# A nanobody against the bacterial UPF0225 protein ETU37_19980

The starting design was a 116-residue nanobody (VHH) that met its target, the bacterial UPF0225 protein ETU37_19980, mainly through CDR2, with support from CDR1 and CDR3. Each effect described rests on a model's scoring of a predicted interface, so structures and outcomes alike were computed, not measured.

Target sequence: MGEPCPCGSGGPYVACCDPLHDGGAAATAEALMRSRYAAYALDRTDYVFRTWHPRTRPDDLTSAPMTWLGLDVLRTEDGGPDDDTGVVEFVARYQGPRGVERVHEVSRFERRAGRWVYVDGVVS

Starting design: EVQLVESGGGLVQPGRSLTLSCAASGFSVFTNTMGWYRQAPGKQRELVAAIFRFLIKYADSVKGRFTISRDNAKNSIYLQMNSLRPEDTALYYCAAGDGKGEFDYWGQGTQVTVSS

This is the structural model for those sequences.
């Protein structure tokens, strides 16, 4: 038994994103994206940073305190276990000062040395 | 055309609070790295705080006293400055960049003076 995973997979954290946060490799771009959302929700800045492509990663930042309210993955393009690139489109919701706010992003991912990393995304 | 306009500076006594504002136009404060820098006379410009999406950073000298925040609807960032000290006296700049340590756009600055 365990707390539900923040990523919205429907399973407990210990069987979902916890193994990835502990060093396991995500099998797909979608799995990486969900694990990064969970890391933001759990203030695991170390994970967010190390799964970010070095070319696009901002320097010397840490996660801000936030209350995350949910994640909906809308589509994926490539990003499977045998792919080297992937796209994940999602909506994430969080508590803002004026009520529930959302971010809608089409994110790009690449496999580097066998591991998926976040590259960047278009926010709308 | 990118513009950053700071406001809210002034003269305050030690221990008091002040809020700086930076209104941005020509780009989104959410999708760019935004920062507050300060420069005291005769010193190098130093980062005070930065924000990018859901990530933040503070200089060690201001942690626990200053808070950076963002209002996406107003396309603005703020710096709440509590427990001000004389060594916080500086010209404070709003800046925008790509997050790799270089800021390409700068405001004109707003003066904060902390003295008795």
């Amino acid at each position: 038994m365990g707390e539900p995973c923040p990523c919205g997979s429907g399973g407990p954290y210990v069987a979902c994103c916890d193994p990835l946060h502990d060093g396991g490799a995500a099998a797909t771009a979608e799995a990486l994206m969900r694990s990064r959302y969970a890391a933001y929700a759990l203030d695991r800045t170390d994970y967010v940073f190390r799964t970010w492509h070095p070319r696009t990663r901002p320097d010397d930042l840490t996660s801000a305190p936030m209350t995350w309210l949910g994640l909906d993955v809308l589509r994926t393009e490539d990003g499977g276990p045998d792919d080297d690139t992937g796209v994940v489109e999602f909506v994430a919701r969080y508590q803002g000062p004026r009520g529930v706010e959302r971010v809608h992003e089409v994110s790009r991912f690449e496999r580097r040395a066998g591991r998926w990393v976040y590259v960047d995304g278009v926010v709308s | 055309e990118v513009q950053l306009v700071e406001s809210g500076g002034g003269l305050v006594q030690p221990g008091r609070s002040l809020t700086l504002s930076c209104a941005a136009s020509g780009f989104s404060v959410f999708t760019n790295t935004m920062g507050w820098y300060r420069q005291a006379p005769g010193k190098q410009r130093e980062l005070v705080a930065a924000i990018f999406r859901f990530l933040i950073k503070y200089a060690d000298s201001v942690k626990g006293r200053f808070t950076i925040s963002r209002d996406n609807a107003k396309n603005s960032i703020y710096l709440q400055m509590n427990s001000l000290r004389p060594e916080d006296t500086a010209l404070y700049y709003c800046a925008a960049g790509d997050g790799k340590g270089e800021f390409d756009y700068w405001g004109q600055g707003t003066q904060v003076t902390v003295s008795s």

Numbering is sequential along each chain and follows no antibody scheme. In the binder's CDR2, Phe54 and Ile56 paired their backbones with target Ala64 and Thr62, while Phe52, Phe54 and Leu55 lay against largely nonpolar side chains. CDR1 covered target Val103 and Val123, and CDR3 met the target loop from Pro54 to Asp59. Each design was compared with the template, meaning the best design up to that point.

## The charged contacts, CDR1 and CDR3

R53Y/K100E replaced two positive side chains on the binder. Arg53 had formed a salt bridge with target Glu105, and Lys100 had paired with target Asp59 while hydrogen bonding to the backbone of target Pro54 and Arg57. Predicted binding was greatly reduced. The model could not place this binder reliably, so no new contacts could be read. Losing the salt bridges and bringing a negative charge toward target Asp59 were plausible causes, but the effects of the two swaps could not be separated.

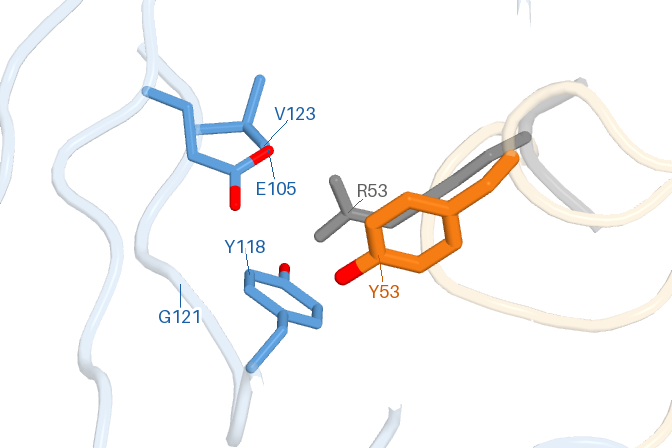
R53Y near target Glu105 and Tyr118, with the old side chain in gray, the new one in orange and target residues in blue. These views use one predicted model apiece and draw its polar contacts as dashes; only those that persist from model to model count as bonds in the text.

In T31G/G99P, the binder gave up Thr31, which had rested on target Val123, and Gly99, whose backbone had bonded to that of target Asp59. Predicted binding was essentially unchanged, and the starting design remained the template. Gly31 made no lasting contact, whereas Pro99 kept the backbone bond and leaned on target Pro58. A loss and a gain may have cancelled, or neither may have mattered much.

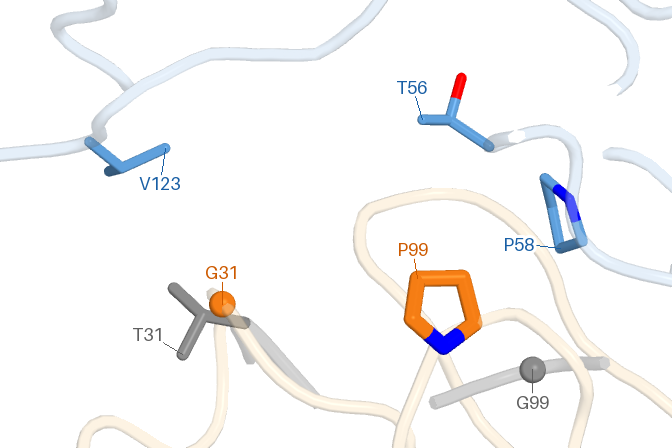
T31G/G99P with target Thr56, Pro58 and Val123.

T33M/G99S changed binder Thr33, which had no consistent contact with the target, along with Gly99, the backbone partner of target Asp59. This design was predicted to bind far better and became the template. Met33 grazed target Pro58 and Leu61, Ser99 hydrogen bonded to the backbone of target Thr56, and binder Lys100 now also lay against target Arg57. A small polar side chain probably helped seat CDR3 on the target loop, although this comparison alone could not divide the credit between the swaps.

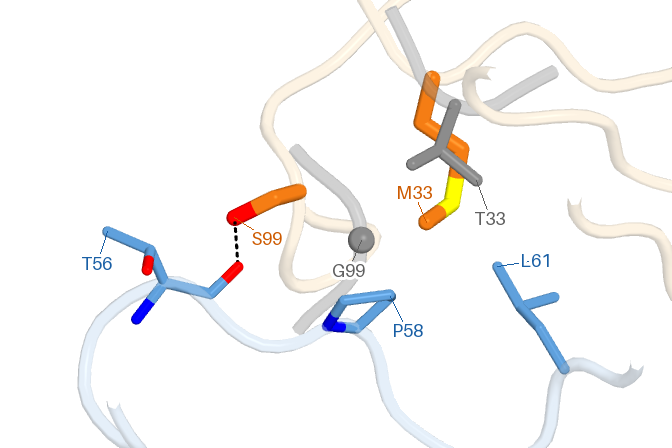
T33M/G99S with target Thr56, Pro58 and Leu61.

## The aromatic residues of CDR2 and the lysine of CDR3

F54Y added a hydroxyl to binder Phe54, whose ring sat in a pocket formed by target Tyr40, Met66, Trp68, Tyr94 and Val103. The swap was predicted to impair binding. Tyr54 kept the same neighbors and the backbone bond to target Ala64, so the contacts did not explain the result. One possibility was the cost of taking a hydroxyl out of water without giving it a new hydrogen-bond partner.

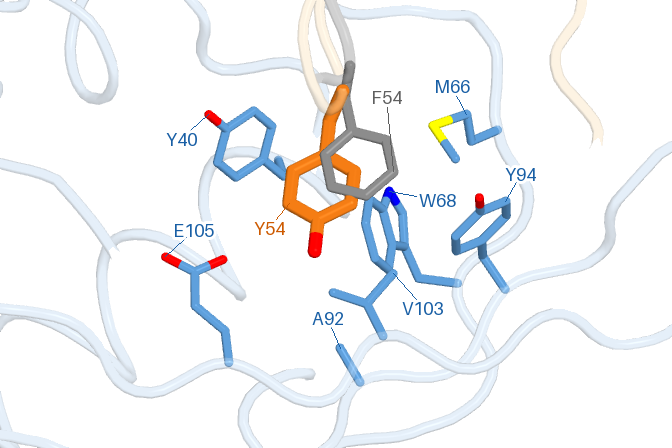
F54Y among target Tyr40, Met66, Trp68, Tyr94 and Val103.

K100Y put an aromatic ring in place of binder Lys100, which had engaged target Pro54, Arg57 and Asp59. By the model, this design was less likely to bind. Tyr100 lay on target Arg55 and Thr56, without the salt bridge or the hydrogen bonds. Lysine's flexible chain and charged tip can serve a carboxylate and backbone carbonyls together, and ring packing was apparently a poor substitute.

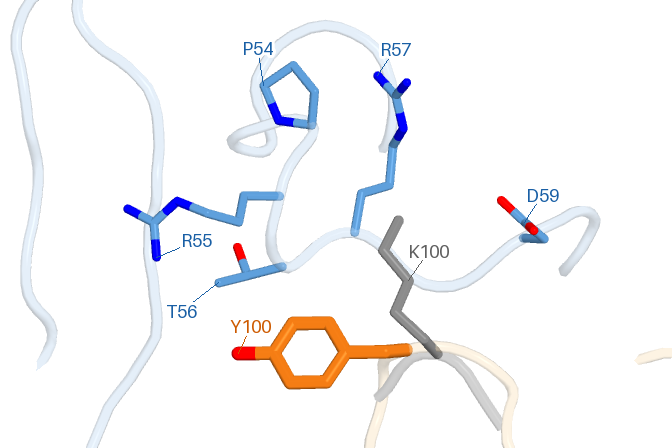
K100Y beside target Pro54, Arg55, Thr56, Arg57 and Asp59.

With F54L, a smaller aliphatic side chain replaced the binder ring that had spanned the pocket from target Tyr40 to Val103. Predicted binding was reduced. Leu54 still reached target Tyr40, Met66 and Trp68 but fell short of Tyr94 and Val103. This suggested that a side chain had to fill the pocket as well as being nonpolar.

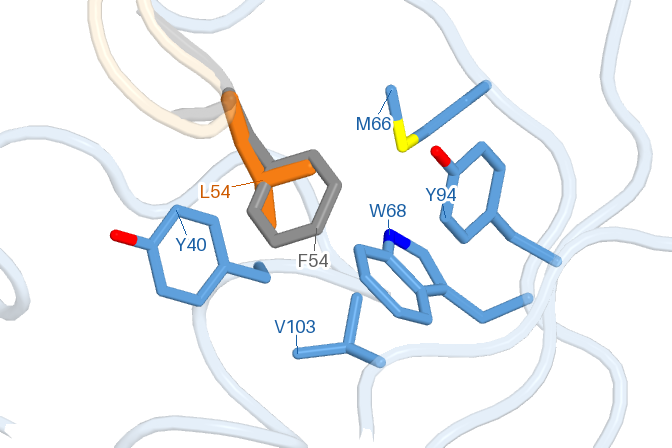
F54L with target Tyr40, Met66, Trp68, Tyr94 and Val103.

F52Y added a hydroxyl to another binder ring, Phe52, which rested on target Trp52 and Pro58. The design was predicted to bind about as well as the template and was not carried forward. Tyr52 kept both neighbors and made no new hydrogen bond to the target. Its hydroxyl presumably had room or access to water, which would explain why the same chemical change fared differently at binder positions 52 and 54.

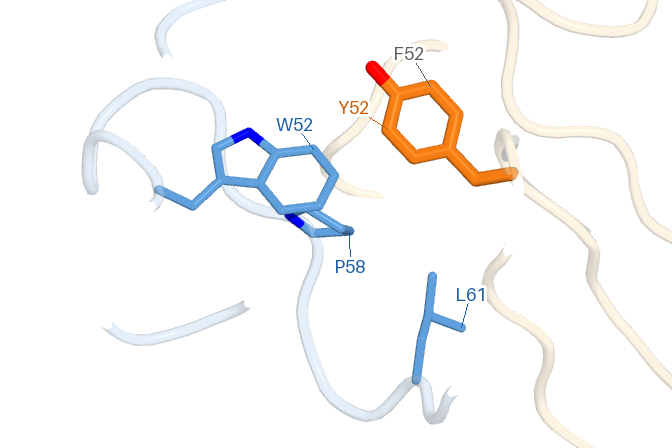
F52Y near target Trp52, Pro58 and Leu61.

F54G removed the binder side chain that had occupied the pocket around target Met66 and Trp68. This was predicted to weaken binding. Gly54 retained only the backbone bond to target Ala64. Contacts appeared elsewhere, including binder Phe52 with target Leu61 and binder Leu55 with target Tyr40, but they seemed unable to make up for the missing ring.

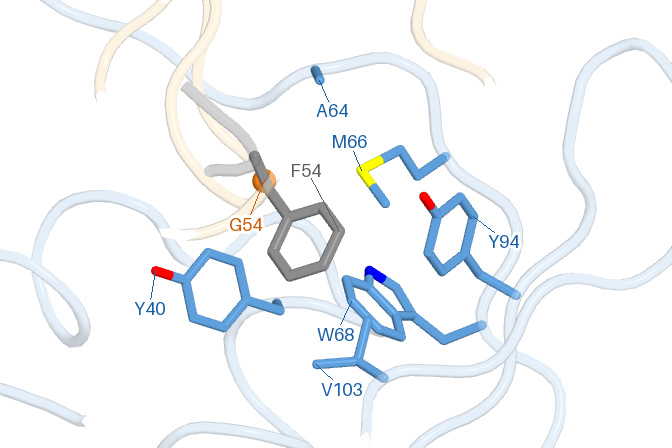
F54G with target Tyr40, Ala64, Met66, Trp68, Tyr94 and Val103.

## The patch around target Phe49 and Trp52

L55F enlarged binder Leu55, which in this template touched target Phe49, Trp52, Leu61 and Thr62. The swap was predicted to improve binding, and it joined T33M/G99S in the template. Phe55 held those contacts and extended to target Tyr40 and Ser63. The larger side chain probably covered this partly aromatic, partly polar patch more completely.

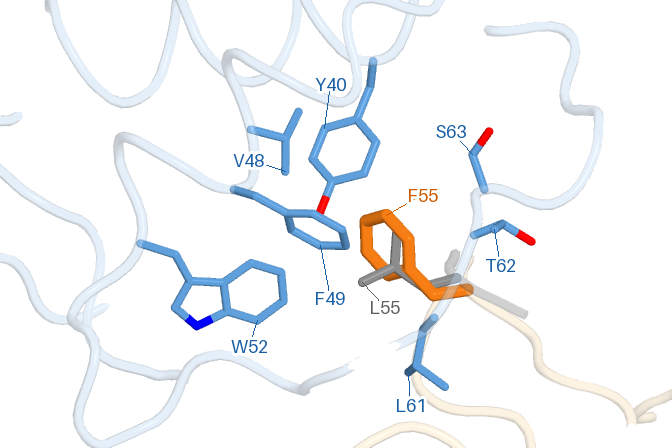
L55F among target Tyr40, Phe49, Trp52, Leu61, Thr62 and Ser63.

F55Q then put a polar amide in place of that binder ring, which had spread across the patch as far as target Tyr40 and Ser63. Predicted binding stayed about the same, and the template kept Phe55. Gln55 lay against target Phe49, Trp52, Leu61 and Thr62 and hydrogen bonded to target Tyr40 and Ser63. Reaching across the patch therefore seemed to matter more than aromaticity, with hydrogen bonds able to stand in for some of the packing.

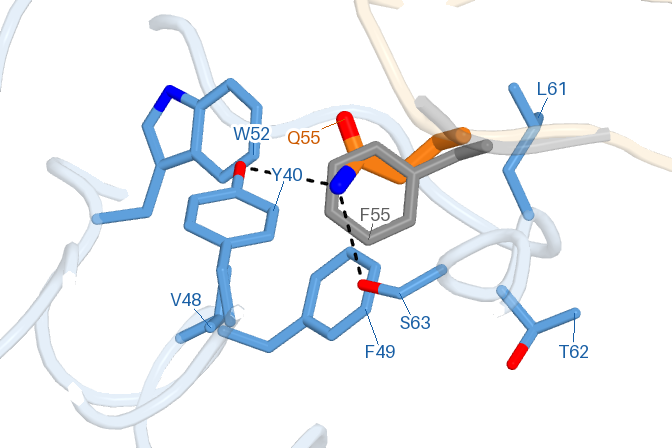
F55Q among target Tyr40, Phe49, Trp52, Leu61, Thr62 and Ser63.

## The target's Trp68 pocket and Asp59 loop

F30I/F54Y altered two binder rings that shared target Val103 as a neighbor. Phe30 had also covered target Val123, and Phe54 had filled the pocket at target Trp68. The design was predicted to bind much worse. Ile30 touched only target Val123, and Tyr54 stayed in the pocket but lost target Tyr94. Looser packing in these adjoining areas was a likely cause. F54Y had already been unfavorable alone, so the share due to F30I remained unknown.

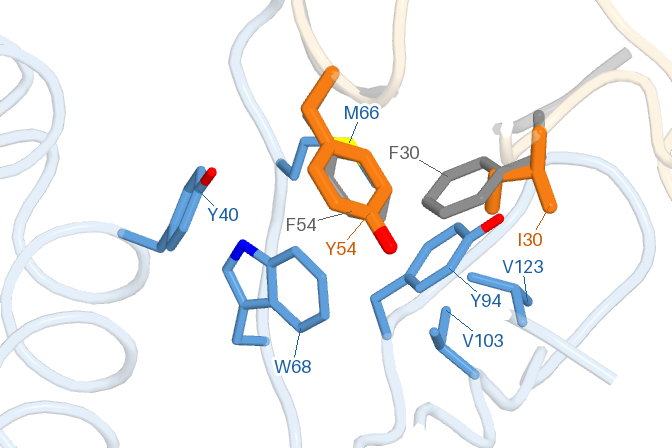
F30I/F54Y with target Trp68, Tyr94, Val103 and Val123.

K100F exchanged binder Lys100, still bonded to target Asp59 and the loop backbone, for a wholly nonpolar ring. Predicted binding was sharply reduced. Phe100 rested on target Arg55 and Thr56 and made none of the lysine's polar bonds. Binder Phe54 also lost touch with target Tyr40, and binder Lys57 with target Leu61, hinting that the CDR3 anchor influenced how CDR2 sat.

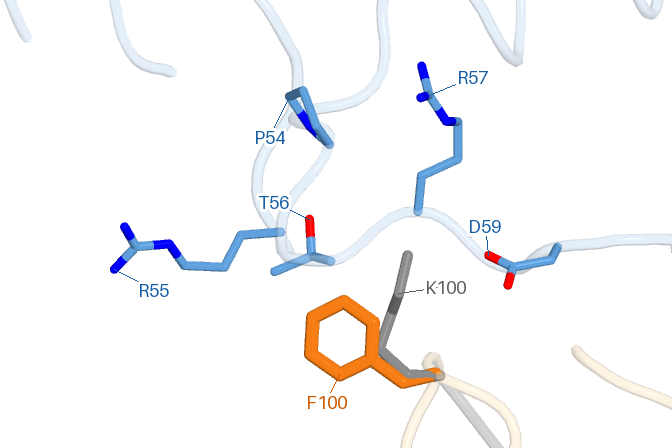
K100F beside target Pro54, Arg55, Thr56, Arg57 and Asp59.

K100Y was next made in the template carrying Phe55, again replacing the binder's link to target Pro54, Arg57 and Asp59. Here it was predicted to impair binding severely. Tyr100 touched only target Thr56, and neighboring binder Ser99 lost its hydrogen bond to that residue. The tyrosine hydroxyl evidently could not do the work of a charged amine.

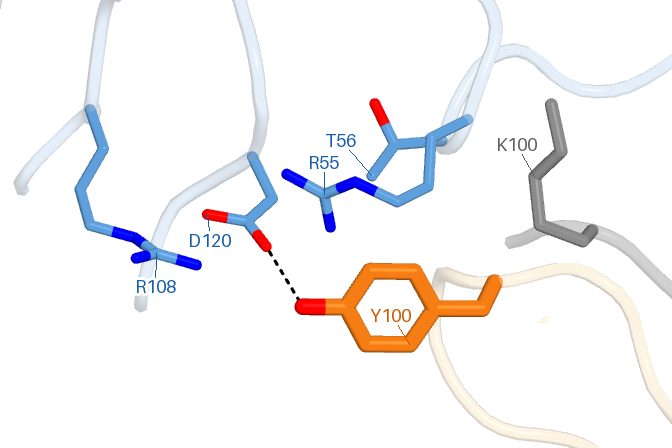
K100Y, with the old binder laid onto the new pose, near target Arg55, Thr56, Arg108 and Asp120.

F54L was also repeated in this template, where binder Phe54 contacted target Tyr40, Met66, Trp68, Tyr94 and Val103. The model judged the design far less likely to bind. Leu54 kept the backbone bond to target Ala64, but its packing shrank to target Trp68 and Tyr94. Leucine had touched different walls of the pocket in the two templates, as would be expected of a side chain too small to span it.

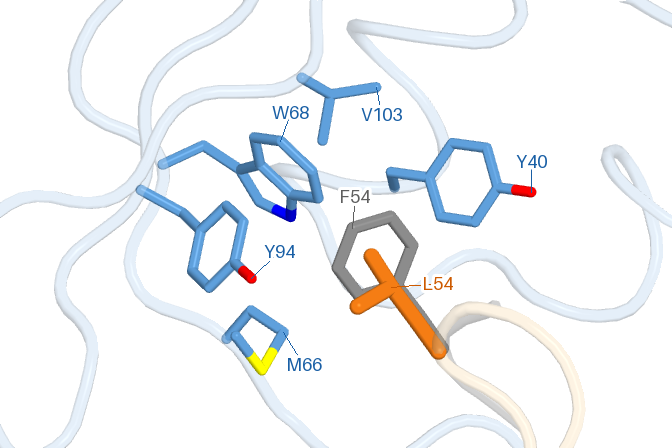
F54L among target Tyr40, Met66, Trp68, Tyr94 and Val103.

## CDR1 and the contacts along the target's long loop

S28I placed a branched, nonpolar side chain at binder Ser28, which had made no persistent contact with the target. It was predicted to strengthen binding and was carried into the template. Ile28 settled against target Val123, which binder Phe30 and Thr31 also touched, and binder Met33 now rested on target Leu61. The gain plausibly came from extending the hydrophobic cover that CDR1 gave this target strand.

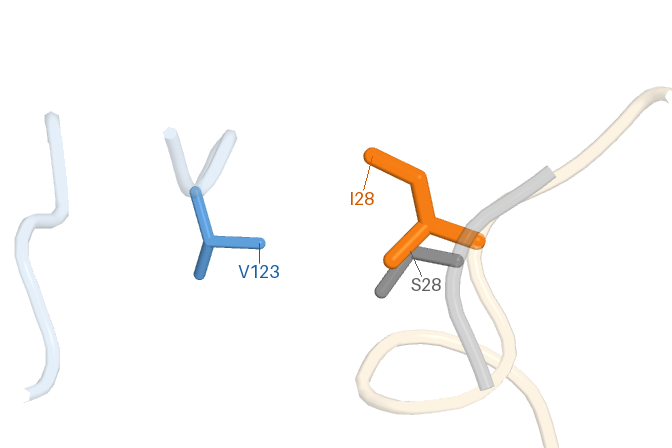
S28I next to target Val123.

M33V/I56T shortened two binder side chains. Met33 had touched target Leu61, while Ile56 had lain against target Ala64 and bonded to Thr62 of the same loop. Predicted binding was reduced by a wide margin. Val33 had no stable contact, and Thr56 in the binder kept only its backbone pairing with target Thr62. Lost nonpolar packing was the likely cause, though either swap could have accounted for most of it.

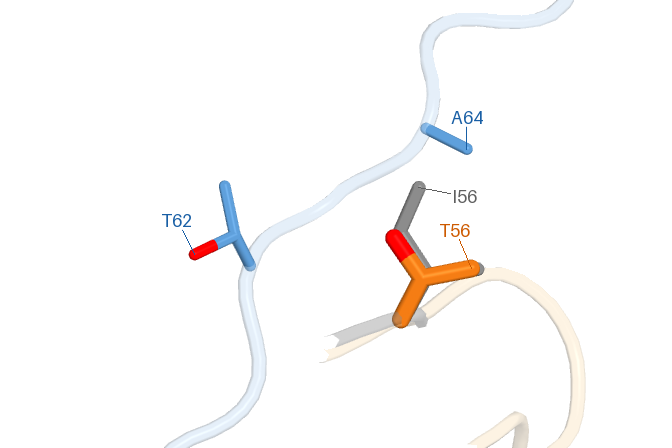
The I56T swap with target Thr62 and Ala64.

S99G returned binder Ser99, which hydrogen bonded to the backbone of target Thr56, to glycine. The design was predicted to bind far worse. Gly99 only brushed target Arg57, Pro58 and Asp59, and binder Lys100 no longer lay against target Arg57. This single swap isolated the serine's value in this template. Its hydrogen bond, perhaps aided by a backbone less flexible than glycine's, probably held CDR3 in position.

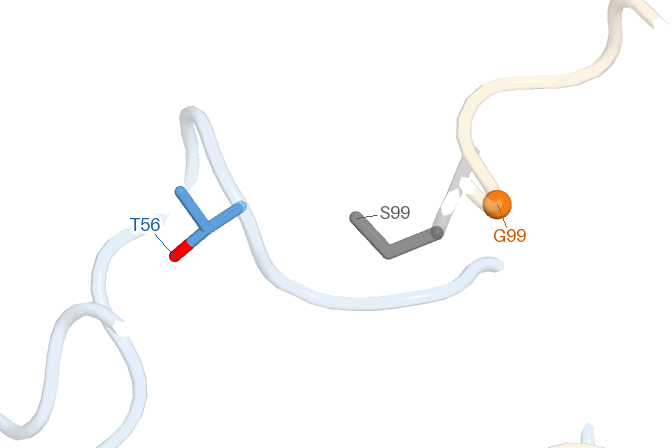
S99G beside target Thr56.

## The center of CDR2 and its CDR3 flank

F54Y was made in the template carrying Ile28, where binder Phe54 touched target Met66, Trp68, Tyr94 and Val103. The swap was predicted to weaken binding. Tyr54 gained target Tyr40 but lost Tyr94, and binder Ile28 came away from target Val123. Accommodating the hydroxyl may have shifted the binder, consistent with a pocket better suited to an unsubstituted ring.

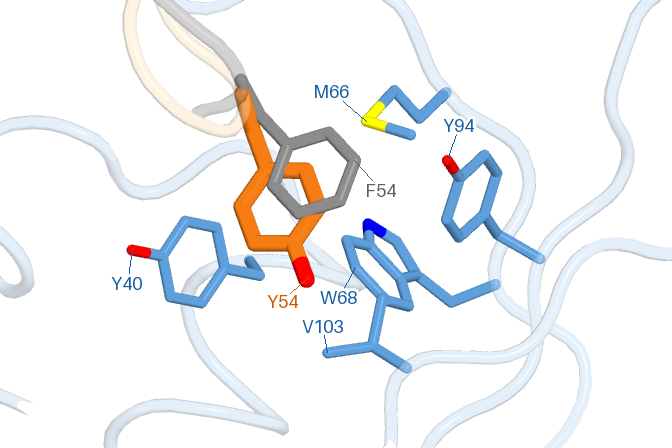
F54Y with target Tyr40, Met66, Trp68, Tyr94 and Val103.

F55A/K100D trimmed binder Phe55, which had covered the patch around target Phe49 and Trp52, and reversed the charge of binder Lys100, the partner of target Asp59. Predicted binding was greatly reduced. Ala55 reached only target Leu61, and Asp100 made just a glancing contact with target Asp59. Lost packing and repulsion between carboxylates were both reasonable explanations, and this design could not distinguish them.

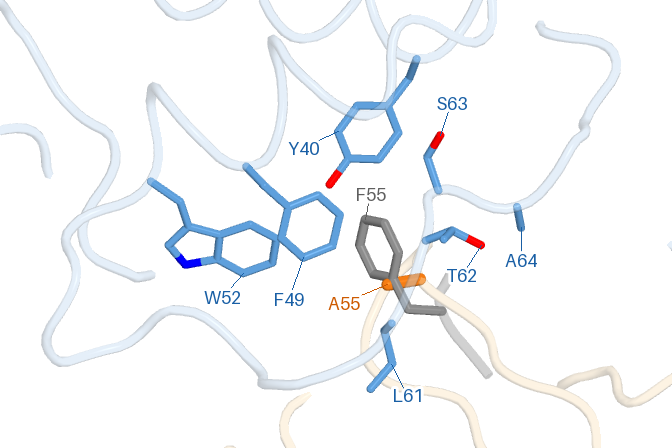
The F55A swap with target Tyr40, Phe49, Trp52, Leu61, Thr62 and Ser63.

## The whole interface

The best design in the series carried S28I/T33M/L55F/G99S. It was predicted to bind far better than the starting design, and its interface was modelled with confidence.

Final design: EVQLVESGGGLVQPGRSLTLSCAASGFIVFTNMMGWYRQAPGKQRELVAAIFRFFIKYADSVKGRFTISRDNAKNSIYLQMNSLRPEDTALYYCAAGDSKGEFDYWGQGTQVTVSS

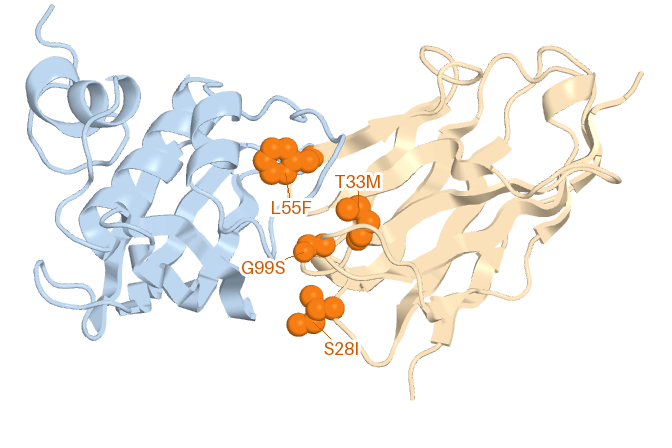
The final complex, with the target in pale blue, the binder in pale orange and the side chains that differ from the start as orange spheres.

The predictions favored a binder whose CDR2 paired its backbone with target Thr62 and Ala64 and filled the surfaces alongside. Binder position 54 was best served by phenylalanine in the pocket at target Trp68. Position 55 favored a side chain that reached target Tyr40 and Ser63, whether by phenylalanine's packing or glutamine's hydrogen bonds. Binder position 52 accepted either phenylalanine or tyrosine.

In CDR3 the predictions favored polar residues, with binder Ser99 bonding to the backbone of target Thr56 and binder Lys100 engaging target Asp59 and the nearby backbone. In CDR1 they favored a nonpolar Ile28 against target Val123. Keeping binder Phe30, Met33 and Ile56 for packing, and Arg53 for its salt bridge, also fitted the results, though these positions were changed only in paired swaps. By the model, the choices to avoid were a smaller or hydroxyl-bearing residue at binder position 54, glycine at 99, and an aromatic or, less certainly, acidic residue at 100.